Side-chain swaps in a nanobody designed against GlcG

The target is Glc operon protein GlcG, from Gammaproteobacteria: MHSRPSLDAQEITALLDAALAEAGRNEWLVSIAVVDDGGHLLAFRRLPGATPSSAQIAIDKARSAALTRRPTRFFADMLSTGQPGAAFLHNVMPMPGGLPLLHEGQCLGGIAASGVRADFDEQIATAGIAALALTEQRHN

The starting nanobody, numbered sequentially rather than by an antibody scheme: QLQLVESGGGLVQAGGSLRLSCTASGSTEYEGWFRQGPGKEREFVAYIYVVFGITYYADSVKGRFTISRDNAKNTLYLQMNSLKSEDTAVYYCAALRGLNPKDVVWGKGTRVTVSS

The two are predicted to dock like this:
């Protein structure tokens, strides 16, 4: 057996809050999901006005990123470049907006957004990761 | 121990271009550029998710600056175009090997001065 680091409650909250702030700054109405390394839900928010379908889609993107350890854009690009097998992969959501949460070569989970254009969904998820990574620089 | 060595700062005229470099001595997962202007707090400029090449920019530099990386050389770049006087700052490279911001490693900084 191996032991692994995992996200703590403060880190999960920081990821979600930063992604929400990015969505709010752009007036994007989305759902945002954070999952563990097994793809199980740790945190979720659907903004008022985000379509109901965005809720499960955000969860599915986050799970796909966590389980595959790749951005969901990777699989979207496979489809668009003539590799249709990506549509049949188990636990793959081939739509941009999901990102793996890497830590010292290990995947701790995934974060995703859904509800606007796919590149904006990915921007929201990226802002979450960037804010978590940058939390301590104000005191260096 | 991870070390970052920055270069490429200097004096440039407004509207000009400059390219900053930052070489890391070891592996990283997240890298970025920050800057501190005269009398200002240090601010975020650009960030890269190293393994996937996914980038994120501050609104003030979108469309003018490009972050990129040469993975074979372990070197981060910031291409700065259409420079303005408000871009005058000390630019810092930062790197993380994970999601723990307490482990952030900073370069010593390189000065960029934009003259009219």
């Amino acid at each position: 057996m191996h032991s692994r680091p995992s996200l703590d409650a403060q880190e999960i909250t920081a990821l979600l809050d930063a992604a929400l702030a990015e969505a709010g700054r752009n007036e994007w109405l989305v759902s945002i999901a954070v999952v563990d390394d097994g793809g199980h839900l740790l945190a979720f928010r659907r903004l008022p006005g985000a379509t109901p379908s965005s809720a499960q889609i955000a969860i599915d993107k986050a799970r796909s990123a966590a389980l595959t350890r790749r951005p969901t854009r990777f699989f979207a690009d496979m489809l668009s470049t003539g590799q249709p097998g990506a549509a049949f992969l188990h636990n793959v959501m081939p739509m941009p907006g999901g990102l793996p949460l890497l830590h010292e070569g290990q995947c701790l989970g995934g974060i995703a957004a859904s509800g606007v254009r796919a590149d904006f969904d990915e921007q929201i998820a990226t802002a979450g990761i960037a804010a978590l990574a940058l939390t301590e620089q104000r005191h260096n | 121990q991870l070390q970052l060595v920055e270069s490429g700062g200097g004096l440039v005229q407004a509207g000009g271009s400059l390219r900053l470099s930052c070489t890391a001595s070891g592996s990283t997962e997240y890298e970025g550029w920050f800057r501190q202007g005269p009398g200002k707090e240090r601010e975020f400029v650009a960030y890269i998710y190293v393994v996937f090449g996914i980038t994120y920019y501050a609104d003030s530099v979108k469309g003018r600056f490009t972050i990129s990386r040469d993975n074979a050389k372990n070197t981060l770049y910031l291409q700065m175009n259409s420079l303005k006087s408000e871009d005058t700052a000390v630019y810092y490279c930062a790197a993380l090997r994970g999601l723990n911001p307490k482990d952030v490693v900073w370069g010593k900084g390189t000065r960029v001065t934009v003259s009219s």

All structures and outcomes here are model predictions, not experimental findings.

Q: What happens with asparagine in place of the binder's Arg97 and tyrosine in place of its Leu99?

A: The modelled interface deteriorates, and the starting design remains the parent. Binder Leu99 nestles against target Leu101, Leu102 and Leu132, where tyrosine may be too bulky. The variant cannot be placed reliably, so its contacts are unknown.

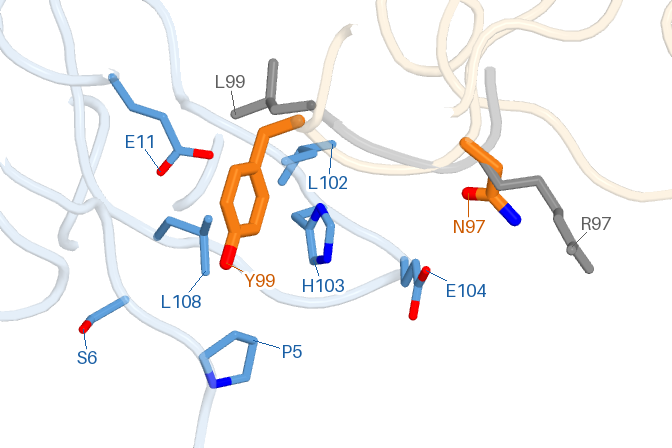
Binder Asn97 and Tyr99 overlaid on the parent's pose near target Leu102, His103 and Glu104, with old side chains gray, new ones orange and target residues blue. These views use one predicted model apiece and draw its polar contacts as dashes; only those that persist from model to model count as bonds in the text.

Q: What about leucine in place of binder Tyr56 and alanine in place of Pro101?

A: The modelled interface improves, making this the new parent. Leu56 gives up a hydrogen bond to target Glu22, but Ala101 touches target Leu134, Thr135 and Glu136, where proline meets only Thr135. A less constrained loop may outweigh the lost bond.

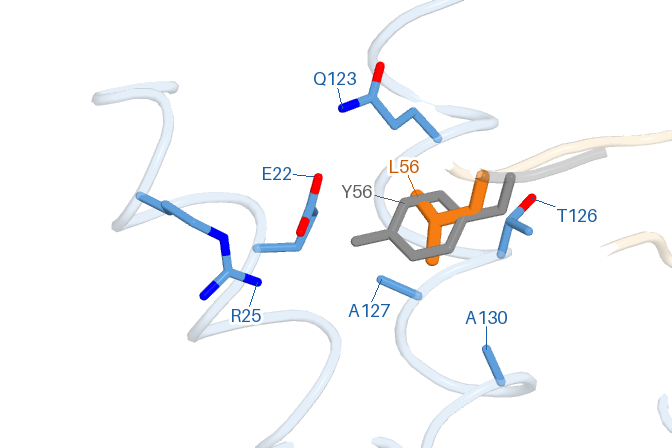
Leucine in place of binder Tyr56, near target Glu22, Thr126 and Ala127.

Q: How does the binder fare with tyrosine in place of both Leu56 and Leu96?

A: The modelled interface improves, and both swaps carry forward. The restored Tyr56 hydrogen-bonds to target Glu22 and Arg25, which leucine's side chain cannot do, and regains contact with target Gln123. Tyr96 keeps target Ala133 but loses Leu134, so position 56 seems the likelier contributor.

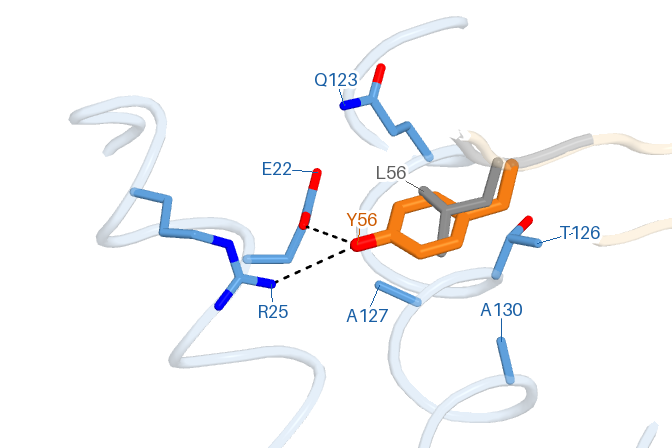
Tyrosine in place of binder Leu56, near target Glu22, Arg25 and Gln123.

Q: What follows from methionine in place of binder Glu31 and threonine in place of Tyr96?

A: The modelled interface improves greatly, and this variant becomes the parent. Met31 grazes target Leu134, whereas glutamate has no stable contact, and Thr96 stays against target Ala133. Binder Tyr30 and Leu99 now reach that alanine too. Shedding charge and bulk may let these nonpolar surfaces settle together, though neither swap is tested alone.

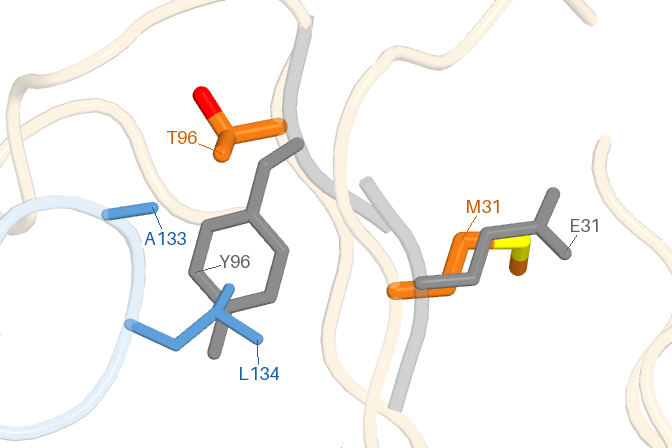
The binder's Met31 and Thr96 swaps beside target Ala133 and Leu134.

Q: What if the binder has lysine in place of Thr96 and proline in place of Ala101?

A: The modelled interface deteriorates sharply, so the parent stays. Lys96 adds hydrogen bonds to the target backbone at Leu132 and Ala133, while Pro101 trades alanine's backbone bond with target Leu132 for one to Gln137. A charge beside nonpolar residues, or a stiffer loop, may cost more than the new bonds return.

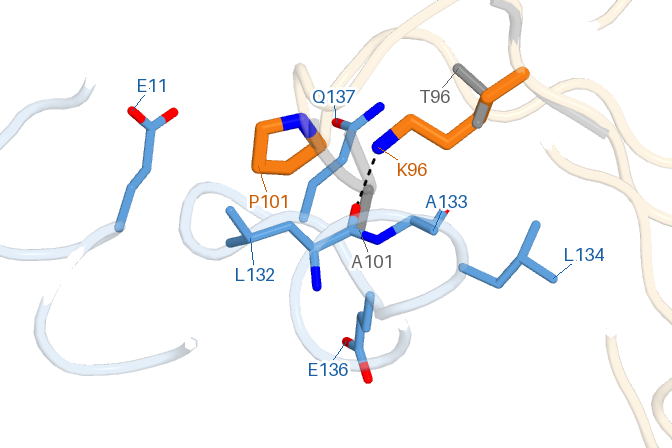
The binder's Lys96 and Pro101 swaps near target Leu132, Ala133 and Gln137.

Q: And valine in place of binder Ala95, with tyrosine in place of Arg97?

A: With this pair the modelled interface deteriorates, and neither is kept. Position 95 makes no lasting target contact either way. Tyr97 preserves the backbone hydrogen bond with target Glu104 and adds packing there, so the contacts do not explain the decline.

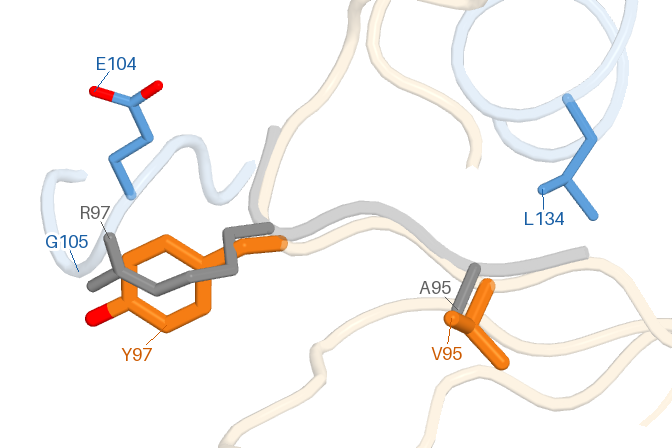
The binder's Val95 and Tyr97 swaps with target Glu104, Gly105 and Leu134.

Q: What comes of leucine in place of binder Tyr56 and threonine in place of Leu99?

A: The modelled interface deteriorates severely, leaving no trustworthy pose, and the parent stands. Leu56 appears earlier in an improved variant, so suspicion falls on Thr99, probably too short and polar for the target's leucine cluster.

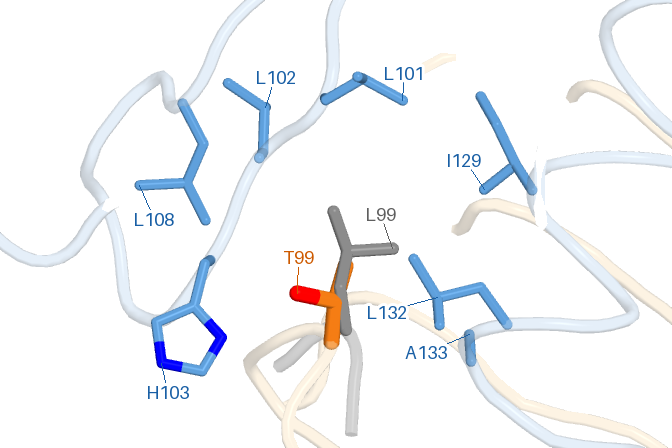
Threonine in place of binder Leu99, overlaid on the parent's pose near target Leu101, Leu102 and Leu132.

Q: How about phenylalanine in place of binder Ala95 and glutamate in place of Arg97?

A: A large deterioration of the modelled interface rules this pair out. Glu97 retains the backbone bond with target Glu104 but brings a like charge against it, and binder Glu29 loses its bond to target Gly105. Phe95 has no steady target contact, though its bulk could disturb the nanobody itself.

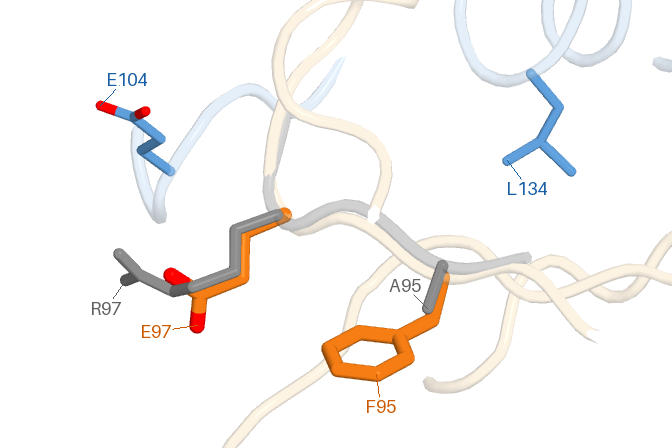
The binder's Phe95 and Glu97 swaps with target Glu104 and Leu134.

Q: What does lysine in place of binder Arg97 do, alongside valine in place of Ala101?

A: The modelled interface deteriorates markedly, and both are dropped. Lys97 holds the backbone bond with target Glu104, but Val101 loses the one with target Leu132 and touches only Thr135. Binder Glu29 also lets go of target Gly105. Branched valine may fit the loop poorly.

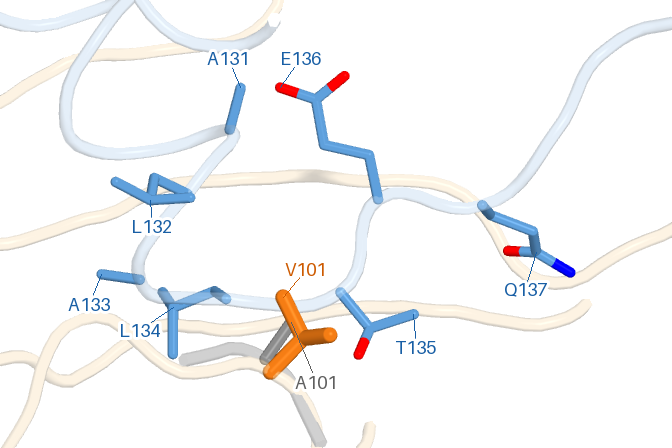
Valine in place of binder Ala101, near target Leu132, Thr135 and Glu136.

Q: What happens with phenylalanine in place of binder Tyr30 and histidine in place of Ala101?

A: The modelled interface deteriorates greatly, leaving the parent unchanged. Lacking tyrosine's hydroxyl, Phe30 loses the hydrogen bond to target Leu102's backbone, along with packing on that residue. His101 keeps its bond with target Leu132 and adds contacts, which points toward position 30 without isolating it.

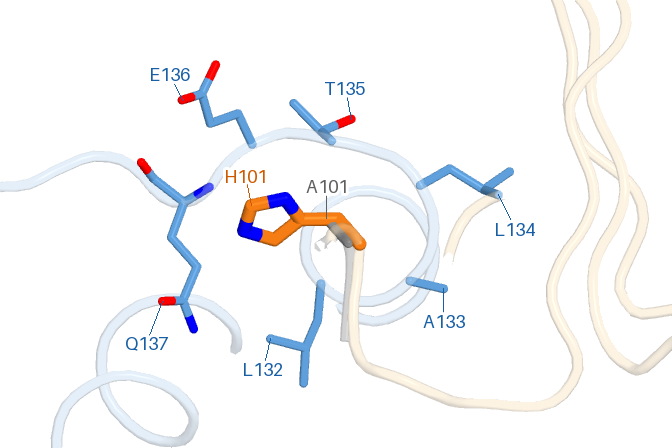
Histidine in place of binder Ala101, beside target Leu132 through Gln137.

Q: What about proline in place of binder Ala101 and threonine in place of Val104?

A: Here the modelled interface deteriorates, and the parent is retained. Pro101 again bonds to target Gln137 instead of Leu132. The more polar Thr104 only brushes target Ala133 and Leu134, whereas valine rests against that leucine.

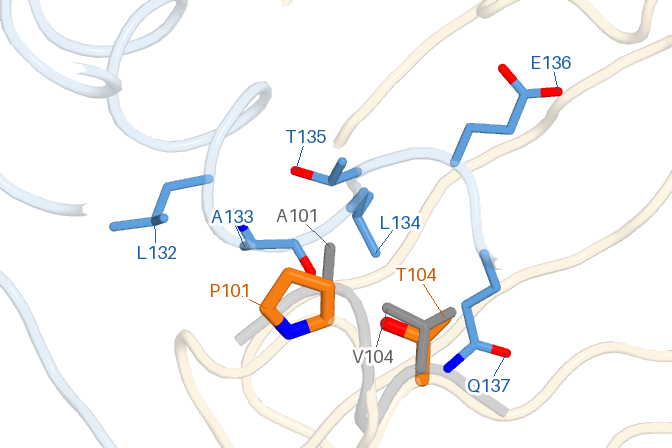
The binder's Pro101 and Thr104 swaps near target Leu132, Leu134 and Gln137.

Q: How does the binder respond to isoleucine in place of both Tyr49 and Ala95?

A: The modelled interface is essentially unchanged, and the parent stays. Ile49 loses tyrosine's hydrogen bonds to the backbone of target Pro100 and Leu102, while position 95 still lacks a stable contact. New bonds from binder Tyr47 to target Thr126 and binder Asn100 to target Leu132 may compensate.

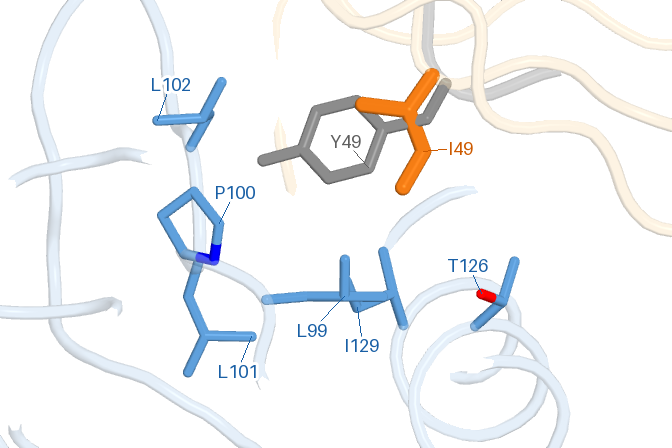
Isoleucine in place of binder Tyr49, near target Pro100, Leu102 and Ile129.

Q: And proline in place of binder Ala101, with glutamate in place of Lys102?

A: The modelled interface deteriorates steeply, so neither carries forward. Pro101 loses the backbone bond with target Leu132, and binder Glu29 loses its bond to target Gly105. Binder position 102 has no steady partner either way, though a negative charge may be unwelcome near the target's glutamates.

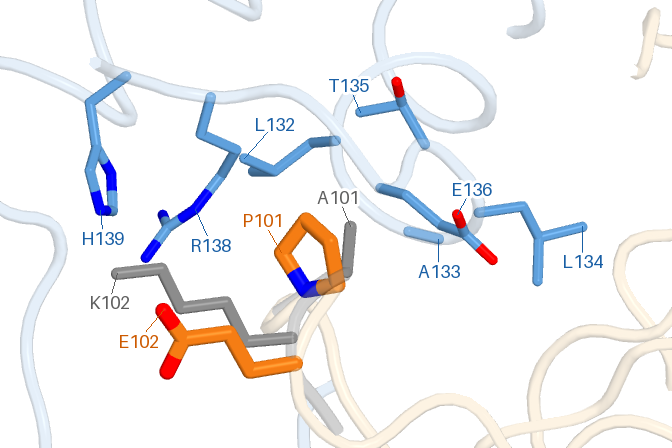
The binder's Pro101 and Glu102 swaps near target Leu132, Thr135 and Glu136.

Q: What follows from tyrosine in place of binder Phe52 and threonine in place of Arg97?

A: The modelled interface deteriorates substantially, and the variant is set aside. Tyr52 gains a hydrogen bond to target Arg69's backbone but stops packing against Arg70, and binder Ile54 leaves target Thr126. Thr97 preserves its backbone bond. The added hydroxyl may shift the ring, although either swap could be responsible.

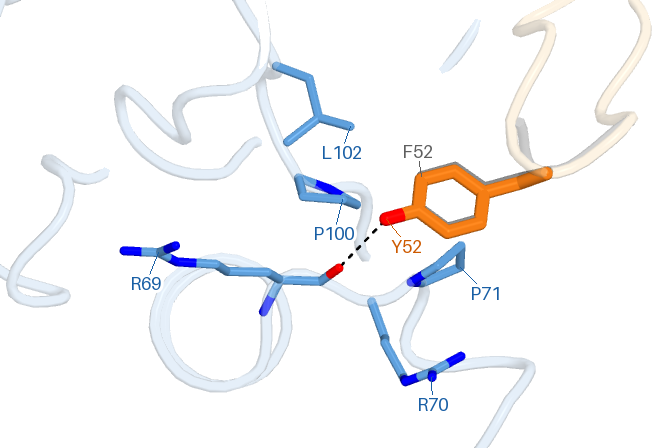
Tyrosine in place of binder Phe52, near target Arg69, Arg70 and Pro71.

Q: What if the binder carries histidine in place of Glu29 and isoleucine in place of Phe52?

A: The modelled interface deteriorates heavily, and the parent remains. No dependable pose emerges. In the parent, Glu29 bonds to target Gly105, and Phe52 spans target Arg70, Pro71, Pro100 and Leu102, a surface that isoleucine may cover less well than a flat ring.

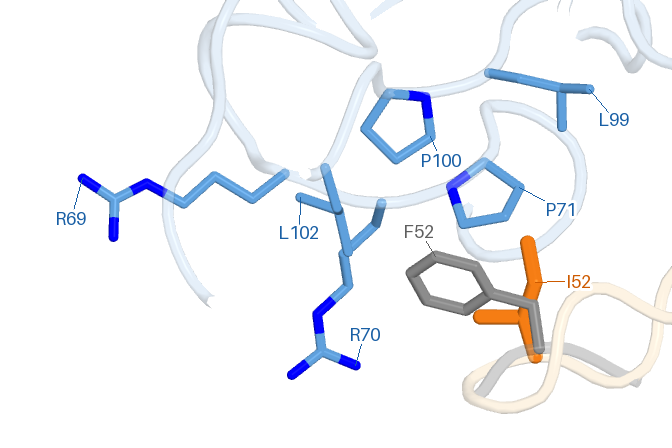
Isoleucine in place of binder Phe52, overlaid on the parent's pose near target Arg70, Pro71 and Pro100.

Q: How about glutamine in place of binder Phe52 and serine in place of Ile54?

A: The result is a severe deterioration of the modelled interface, and both are discarded. The variant's placement is uncertain, but two polar side chains plausibly forfeit the parent's nonpolar packing around target Pro71.

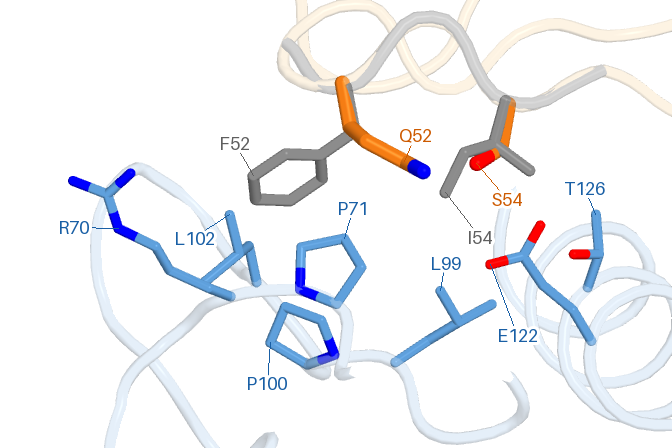
The binder's Gln52 and Ser54 swaps overlaid on the parent's pose near target Pro71, Pro100 and Thr126.

Q: What comes of aspartate in place of binder Glu29 and leucine in place of Ile54?

A: The modelled interface deteriorates, so the parent holds. The shorter Asp29 loses the bond to target Gly105 and merely skims Glu104. Leu54 meets the target's Leu99 instead of its Pro71 and Thr126. Reach and branching may matter even when the chemistry is conserved.

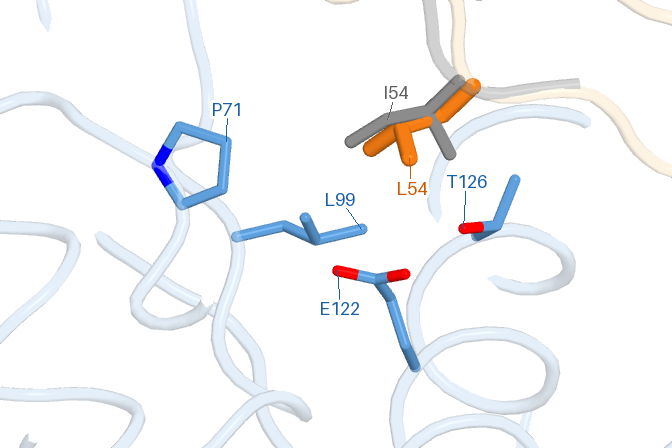
Leucine in place of binder Ile54, near target Pro71, Leu99 and Thr126.

Q: What happens with arginine in place of binder Phe52 and glutamine in place of Tyr56?

A: The modelled interface deteriorates sharply, and the parent is kept. With no reliable pose, the cause can only be inferred: flexible polar chains replace the rings that cover the target's proline patch and its helix at Gln123, Thr126 and Ala127.

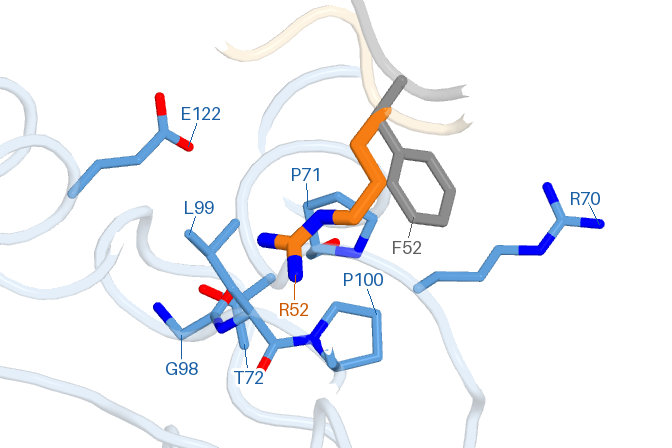
Arginine in place of binder Phe52, overlaid on the parent's pose near target Arg70, Pro71 and Pro100.

The best design overall is the fourth variant, whose modelled interface is confidently predicted and greatly improved over the start. It has methionine in place of Glu31, threonine in place of Leu96 and alanine in place of Pro101: QLQLVESGGGLVQAGGSLRLSCTASGSTEYMGWFRQGPGKEREFVAYIYVVFGITYYADSVKGRFTISRDNAKNTLYLQMNSLKSEDTAVYYCAATRGLNAKDVVWGKGTRVTVSS

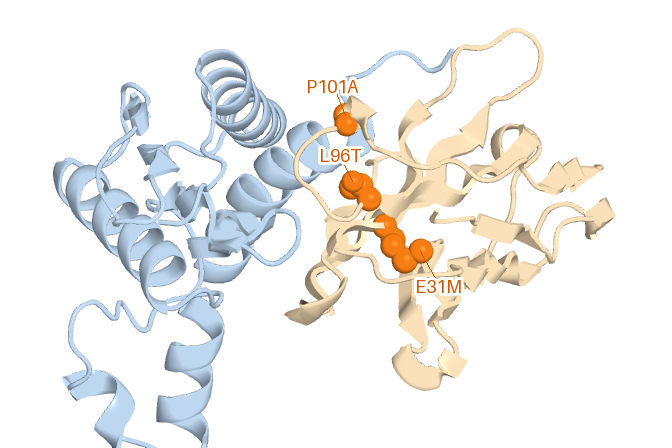
The final complex, with the target pale blue, the binder pale orange and side chains that differ from the start as orange spheres.

Against GlcG, the predictions favor nonpolar packing combined with hydrogen bonds to the target's backbone. They favor phenylalanine at binder position 52 and isoleucine at 54 around target Pro71, and leucine at binder position 99 against the target's leucine cluster. Tyrosine suits binder positions 30 and 56, where it both packs and hydrogen-bonds, to target Leu102 and Glu22 respectively. Binder Tyr49 appears more replaceable.

Near target Leu132 to Glu136, the preferred binder residues are uncharged and mostly small: Ala101, Thr96 and Val104, together with Met31. No variant replacing binder Arg97 improves, even when its backbone bond survives.

The predictions discourage proline or valine at binder position 101, polar replacements at 52 and 99, and added negative charge beside target Glu104. Because every variant pairs two swaps, each preference for a single position remains an inference.